# Side-chain changes in a minibinder for gamma-butyrobetaine dioxygenase

Target, from bacterial gamma-butyrobetaine dioxygenase: MADPSSITPTAIRQEGPRALCIVWADGHRSVYDVRALRLACACARCVDEWTGEGRLDETKVPEDVRPIELHPVGRYAIQIEWSDGHASGIYPFRRLRELG

Starting binder, 79 residues: SLFMIKKVIRIIRNKLKRIHPYEAIDYEEIFNEILNSIDDPNVSEKMIKKKVQVLIIMLRDEFPELFTPELRELKRLIQ

Backbone model:
């Protein structure tokens, strides 16, 4: 059984124009490059539902893409609204912990 | 329909308990959150569908291909 504190954020904040930081209840700190997060989006518009293969053309994601808003989805995920107009990106905290 | 979403979620829950009983413990809270949300008149259908999307992503990440037909059906039901 995974320790719930490792996937429970206590803080989520932007740190400068290119970084998002999550502090978890177990004390771990994850720092993410925001463009890398955008490229890692697992929504149906970005990932093929049957194969898991990426559908996202990386050349269409601006170098300066950034989060505009973050919205909780229950207790297990955030939705990120991106500056490139993409708003269907949902990131489970378990996935975020694995990425950072 | 939300009724069909409940049915598929219950199928997934039962299959996960049977095949991966230890990992199934970690998922009980999210299963219950979604099922309770479907029964709660104060929770919008849009929010329920977002919670189902969370479950789809998590199951695909942890159990590649185990729930392929069930996740395809959930995906159809939420969009």
């Amino acid at each position: 059984m995974a320790d719930p504190s490792s996937i429970t954020p206590t803080a989520i904040r932007q740190e400068g124009p290119r970084a998002l930081c999550i502090v978890w209840a177990d004390g771990h700190r994850s720092v993410y490059d925001v463009r890398a997060l955008r490229l890692a989006c697992a929504c149906a518009r970005c990932v093929d539902e049957w194969t898991g293969e990426g559908r996202l053309d990386e050349t269409k994601v601006p170098e300066d893409v950034r989060p505009i808003e973050l919205h909780p989805v229950g207790r297990y995920a955030i939705q990120i609204e991106w500056s490139d107009g993409h708003a269907s990106g949902i990131y489970p905290f378990r996935r975020l912990r694995e990425l950072g | 329909s939300l009724f069909m979403i409940k049915k598929v979620i219950r199928i997934i829950r039962n299959k996960l308990k049977r095949i991966h009983p230890y990992e199934a413990i970690d998922y009980e809270e999210i299963f219950n959150e979604i099922l309770n949300s479907i029964d709660d008149p104060n929770v919008s259908e849009k929010m329920i569908k977002k919670k189902v999307q969370v479950l789809i992503i998590m199951l695909r990440d942890e159990f590649p291909e185990l729930f392929t037909p069930e996740l395809r059906e959930l995906k159809r039901l939420i969009q």

The site centers on a largely nonpolar patch on the target's strands, made of V73, Y76, A77, I90 and P92. Binder helix 2 meets target Y76 through I30 and E33, while helix 3 covers the rest with K50, Q53, V54, I57 and M58. Around this patch, binder E29, D61 and E62 form salt bridges with target R75, R95 and R94, respectively, and helix 4 rests against the target loop carrying E49 and W50.

All structures and binding outcomes here are computed rather than measured. Below, residues belong to the binder unless marked as the target's, and the starting design is the first running best.

## E33Q

Before E33Q goes on the order sheet, does it hurt binding?

Prediction: Yes, binding suffers.

In helix 2, E33 lies against target Y76. Glutamine is similar in size but uncharged, and the mutant cannot be placed reliably on the target. A negative charge may be useful this close to target R75.

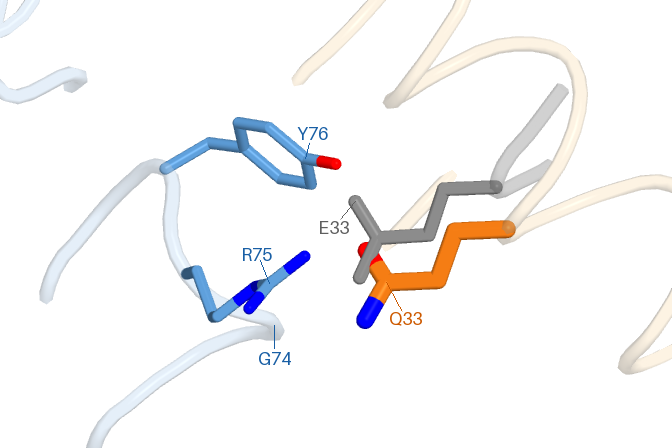
E33Q near target R75 and Y76, with the old side chain gray, the new one orange and target residues blue. In every panel, a dashed line is a polar contact in that particular model; the text follows the consensus of the predictions, so the two can differ.

## M47V, I57F and R72V

Do M47V, I57F and R72V together damage binding?

Prediction: They do; binding weakens.

Originally, M47 grazes target P72, V73 and G74, I57 sits on target I90 and P92, and R72 leans on target W50. The mutant has no dependable bound model. Phenylalanine may be too bulky at 57, but any of the changes could be responsible.

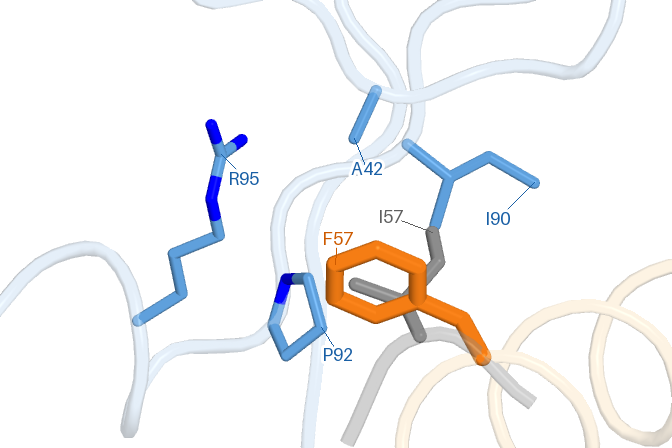
I57F among target A42, I90, P92 and R95.

## K51E, V54R and I57V

How does the K51E, V54R, I57V mutant fare against the running best?

Prediction: It fares worse.

All three sit in helix 3, where K51 skims target V73 and G74, and V54 and I57 cover the nonpolar patch. The new contacts are uncertain. Burying a long, charged arginine at 54 is a plausible cost, though its effect is not isolated.

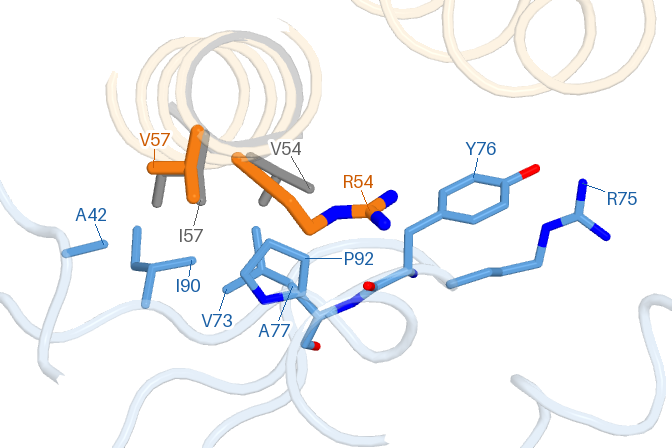
V54R and I57V, laid onto the earlier design's pose, with target V73, Y76, A77, I90 and P92.

## V54F

Which word fits binding with V54F: stronger or weaker?

Prediction: Weaker.

V54 nestles among target V73, A77 and P92. Phenylalanine keeps the position nonpolar, yet yields no convincing bound arrangement. The likely difficulty is size, since a ring needs far more room than valine.

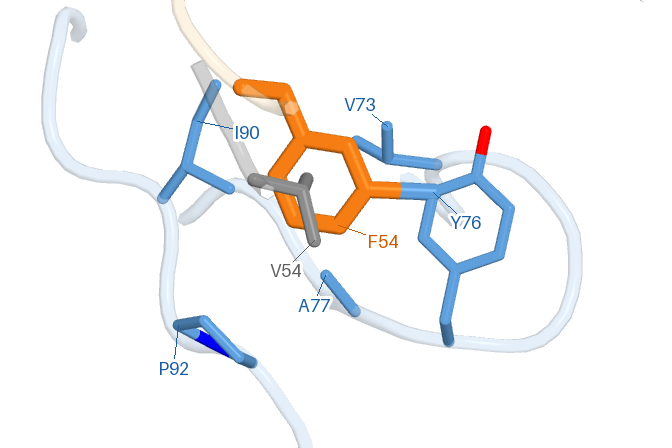
V54F facing target V73, Y76, A77 and P92.

## E33D

Up, down or flat: where does E33D take binding?

Prediction: Up, by a large margin.

Aspartate keeps the charge on a side chain one carbon shorter. It still lies against target Y76 and now hydrogen-bonds to it, while E29 gives up its own bond to that tyrosine. V54 also gains contact with target Y76, and Y27 loses its hydrogen bond to target R94. The shorter acid seems to seat the tyrosine better. This mutant becomes the running best, so D33 carries forward.

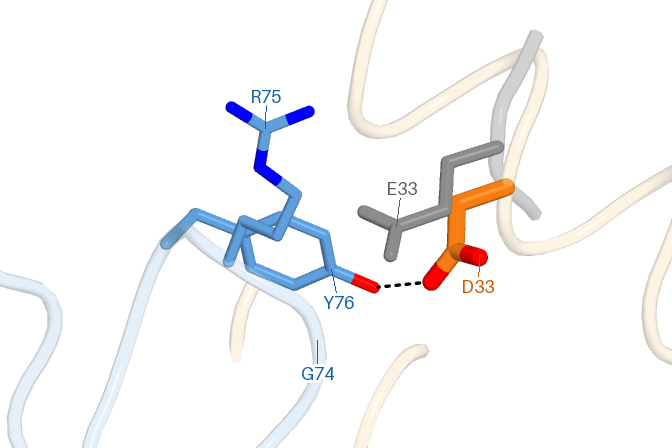
E33D beside target G74, R75 and Y76.

## I34H, K50Q and I57R

Before ordering I34H, K50Q and I57R, should we expect them to hurt binding?

Prediction: Yes, binding suffers badly.

In the running best, I34 brushes target Y76, K50 hydrogen-bonds to target Q79 and lies along target I90, and I57 covers target P92. No reliable complex emerges for the mutant. Arginine at 57 may be a poor match for a nonpolar spot near target R95, although the other changes could contribute.

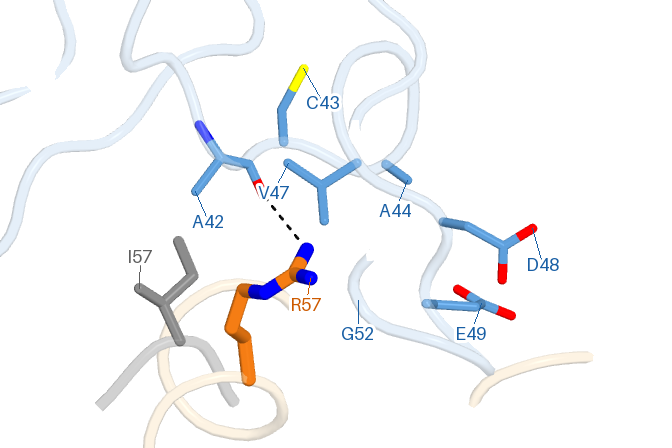
I57R near target A42, C43, A44, D48 and E49.

## I30L, I57L and R72L

Does the combination of I30L, I57L and R72L damage binding?

Prediction: It does; binding declines.

The leucines keep the respective contacts with target Y76, P92 and W50, and L57 also reaches target A42. M47, K51 and M58 gain packing too, but the salt bridge from D61 to target R95 disappears. The extra packing may not repay the loss of that charge pair.

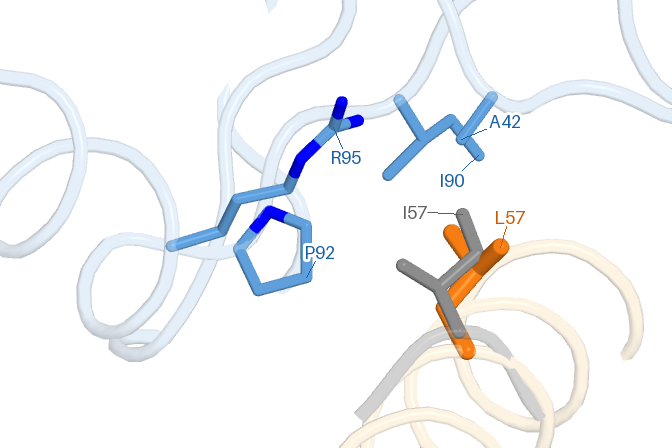
I57L among target A42, I90, P92 and R95.

## Y22E, M47K and L66D

How does the Y22E, M47K, L66D mutant compare with the running best?

Prediction: It binds less well.

Position 22 loses its packing against target M1, and position 47 its light touch on target P72 and V73. Position 66, in helix 4, has no lasting target contact either way. Replacing three largely nonpolar side chains with charged ones might unsettle the binder itself, but the contacts explain little.

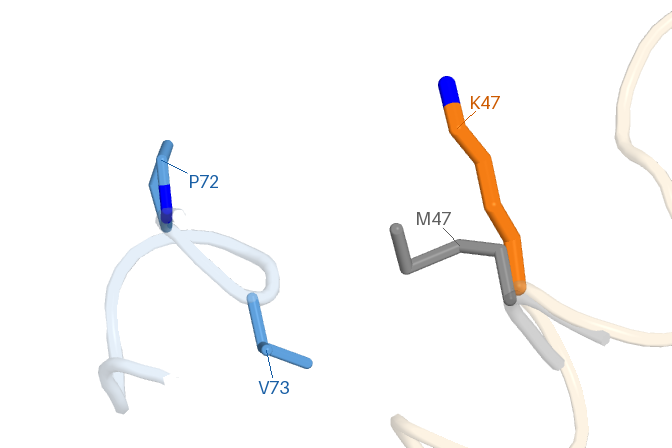
M47K near target P72 and V73.

## I57V

Is binding stronger or weaker with I57V?

Prediction: Weaker.

Valine keeps isoleucine's branching and its contact with target P92, but has one carbon fewer. Elsewhere on helix 3, K50 stops resting against target I90. This single change suggests that isoleucine's full volume helps seat the helix on the patch.

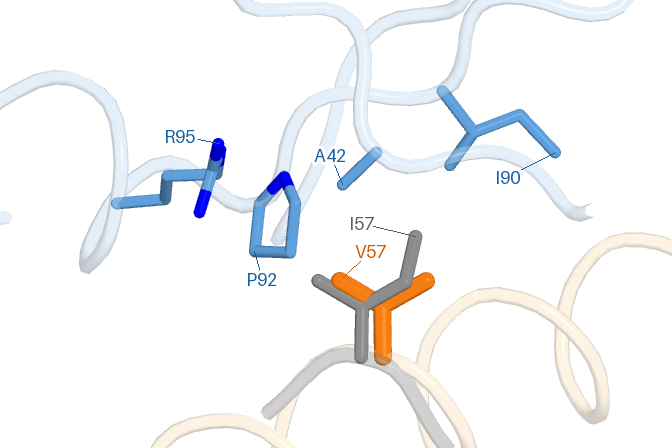
I57V with target A42, I90, P92 and R95.

## I57Y, R60N and R72E

Does binding go up, go down or stay flat with I57Y, R60N and R72E?

Prediction: Down, sharply.

Y57 retains target P92, adds target A42 and hydrogen-bonds to target R95, while E72 still meets target W50. The shorter N60 loses arginine's hydrogen bond to the target A42 backbone and its contact with target E49. D61 loses its salt bridge to target R95 and lies near the like-charged target E98. These polar costs probably outweigh the gains, which include a hydrogen bond from Y27 to target R94.

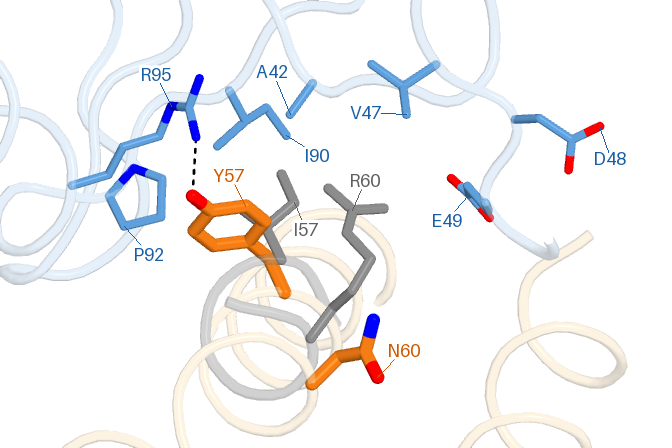
I57Y and R60N with target A42, E49, P92 and R95.

## K50S

Before K50S joins the order, is it likely to hurt binding?

Prediction: No, it is essentially neutral.

Serine gives up lysine's hydrogen bond to target Q79 and its packing against target I90, touching target V73 instead. Meanwhile, Y27 settles against target R94 and hydrogen-bonds to it. Either these gains compensate or the lysine contacts contribute little. The running best keeps K50.

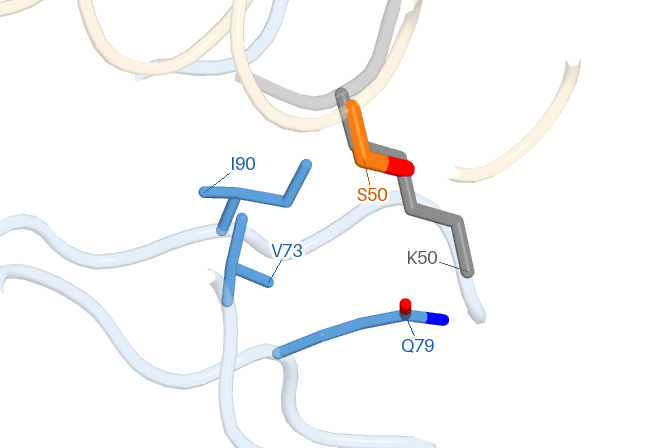
K50S beside target V73, Q79 and I90.

## I56R, I57Y and M58E

Is binding damaged by I56R, I57Y and M58E?

Prediction: It is; binding suffers.

R56 turns a faint contact with target E49 into a salt bridge. E58 stays on target P92 and pairs with target R94, but E62 loses its own bridge to that arginine. Y57 leaves target P92 and only grazes target A42, C43 and I90, while R60 loses its bond to the target A42 backbone. The new charge pairs apparently fail to cover these losses.

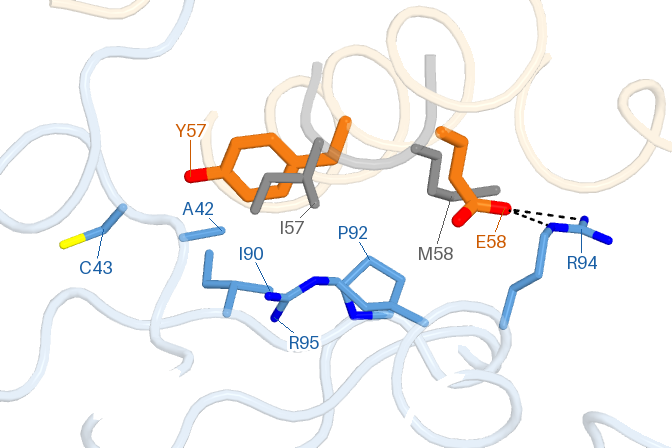
I57Y and M58E with target A42, I90, P92 and R94.

## Y27Q

How does Y27Q fare relative to the running best?

Prediction: It fares worse.

Tyrosine and glutamine both make only glancing contact with target R94, and E62 gains packing against that arginine. The contacts do not explain the decline.

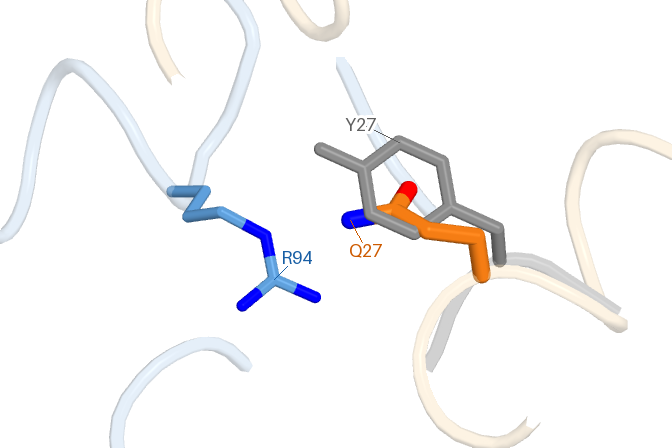
Y27Q next to target R94.

## K50F, Q53M and K75R

Stronger or weaker: which describes binding with K50F, Q53M and K75R?

Prediction: Neither; about equal.

F50 trades the hydrogen bond to target Q79 for packing across target V73, Q79 and I90. M53 keeps glutamine's contact with target I90. At 75, arginine stays on target E49, adds a salt bridge to it and reaches target A44. Elsewhere, Y27 gains a hydrogen bond and D26 loses one. The three positions seem tolerant, and none of the changes is kept.

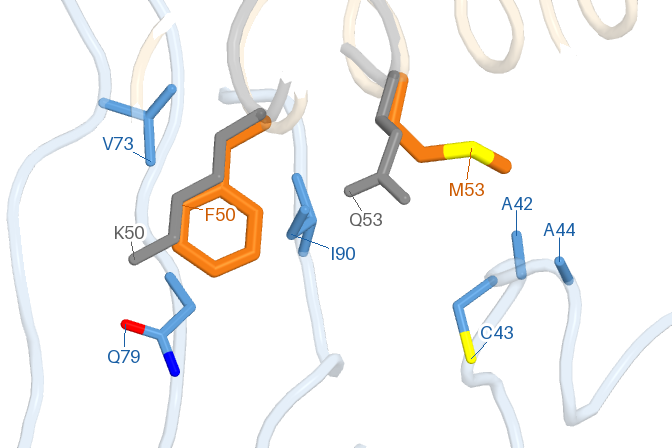
K50F and Q53M with target V73, Q79 and I90.

## L71I

Up, down or flat: what does L71I do to binding?

Prediction: Flat.

Neither isomer makes steady contact with the target from this helix 4 position. R60 moves its hydrogen bond from the backbone of target A42 to that of target D48, apparently an even trade. The running best stands.

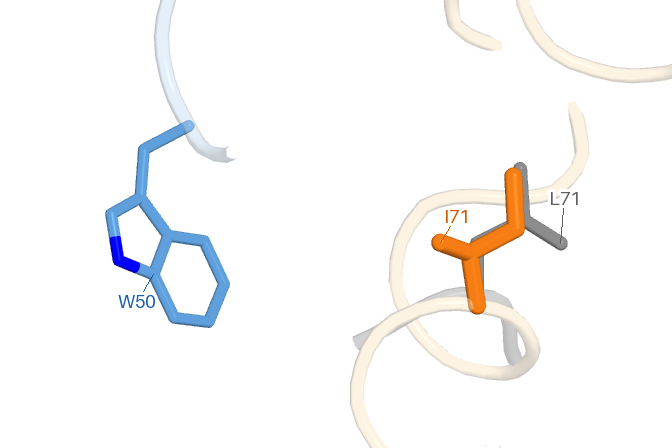
L71I with target W50.

## L71A

Would an order for L71A mean poorer binding?

Prediction: No, binding is about the same.

Leucine has no persistent target contact, and alanine only brushes target W50. Together with L71I, this suggests that the interface depends little on side-chain size here. L71 stays.

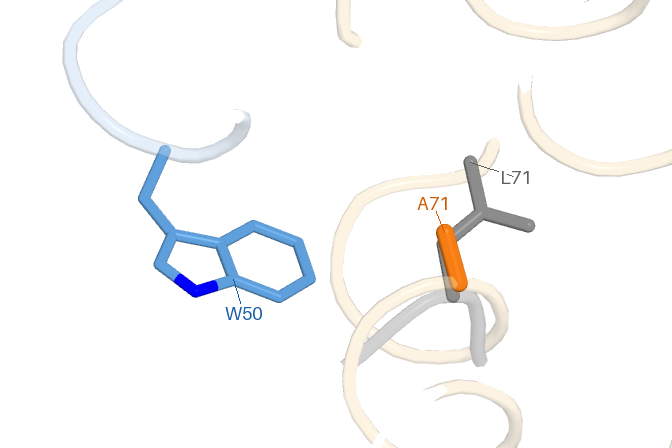
L71A with target W50.

## K7E, Y22E and V54A

Do K7E, Y22E and V54A damage binding?

Prediction: They don't; binding improves.

Position 7, in helix 1, has no steady target contact before or after, and E22 gives up tyrosine's contact with target M1. Where valine touches target V73, Y76, A77 and P92, A54 keeps only the tyrosine. Elsewhere, the D26 backbone hydrogen-bonds to target R94, Y27 lies against that arginine and M47 meets target V73, though R60 loses its bond to the target A42 backbone.

A smaller residue at 54 may let the helices settle differently, and added negative charge may suit this arginine-rich site, but no single change can take the credit. All three carry forward in the new running best.

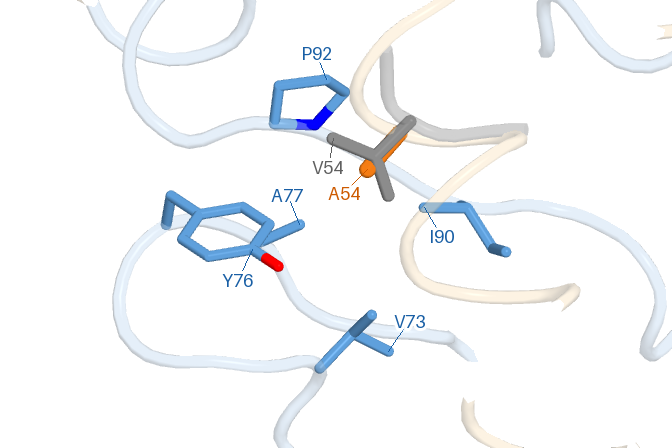
V54A facing target V73, Y76, A77, I90 and P92.

## K75N

Does K75N make binding stronger or weaker?

Prediction: Neither; it stays about level.

In the current running best, K75 lies against target E49 and forms a salt bridge with it. Asparagine keeps the contact and substitutes a hydrogen bond, which appears to serve about as well at this loop. K75 is retained.

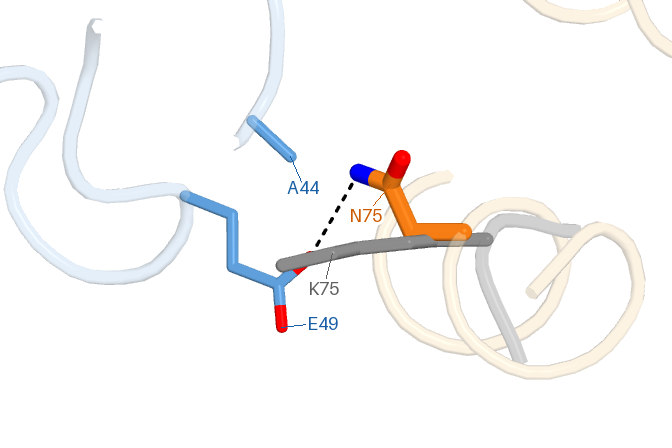
K75N near target A44 and E49.

## The overall best design

The best design combines K7E, Y22E, E33D and V54A. It is predicted to bind far better than the start, and its interface is modelled with confidence.

Final sequence: SLFMIKEVIRIIRNKLKRIHPEEAIDYEEIFNDILNSIDDPNVSEKMIKKKVQALIIMLRDEFPELFTPELRELKRLIQ

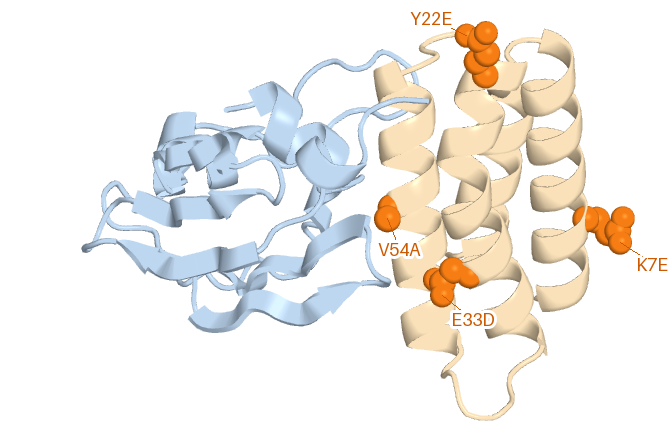
The whole final complex, with the target pale blue, the binder pale orange and the side chains that differ from the start as orange spheres.

## What this target wants from a binder

The predictions favor a close fit around target Y76. The clearest preference is for aspartate at 33, a short acid that hydrogen-bonds to the tyrosine while I30, K51, A54 and M58 pack around it. Glutamate does much less well there, and glutamine is poorer still.

Over the nonpolar patch, they favor a small side chain at 54 and isoleucine at 57, against target A42, I90 and P92. Phenylalanine at 54 and valine at 57 each weaken predicted binding alone. Mutants with arginine at 54, or leucine, arginine or an aromatic ring at 57, also fall behind, though always alongside other changes.

At the rim, the favored design pairs E29, D61 and E62 with target R75, R95 and R94, sets R60 and K75 against target E49, and rests R72 on target W50. Tyrosine is preferred to glutamine at 27, while positions 50, 53, 71 and 75 allow some latitude. Overall, the predictions argue against crowding the central patch, putting charges into it, or adding contacts at the expense of the salt bridges to target R94 and R95.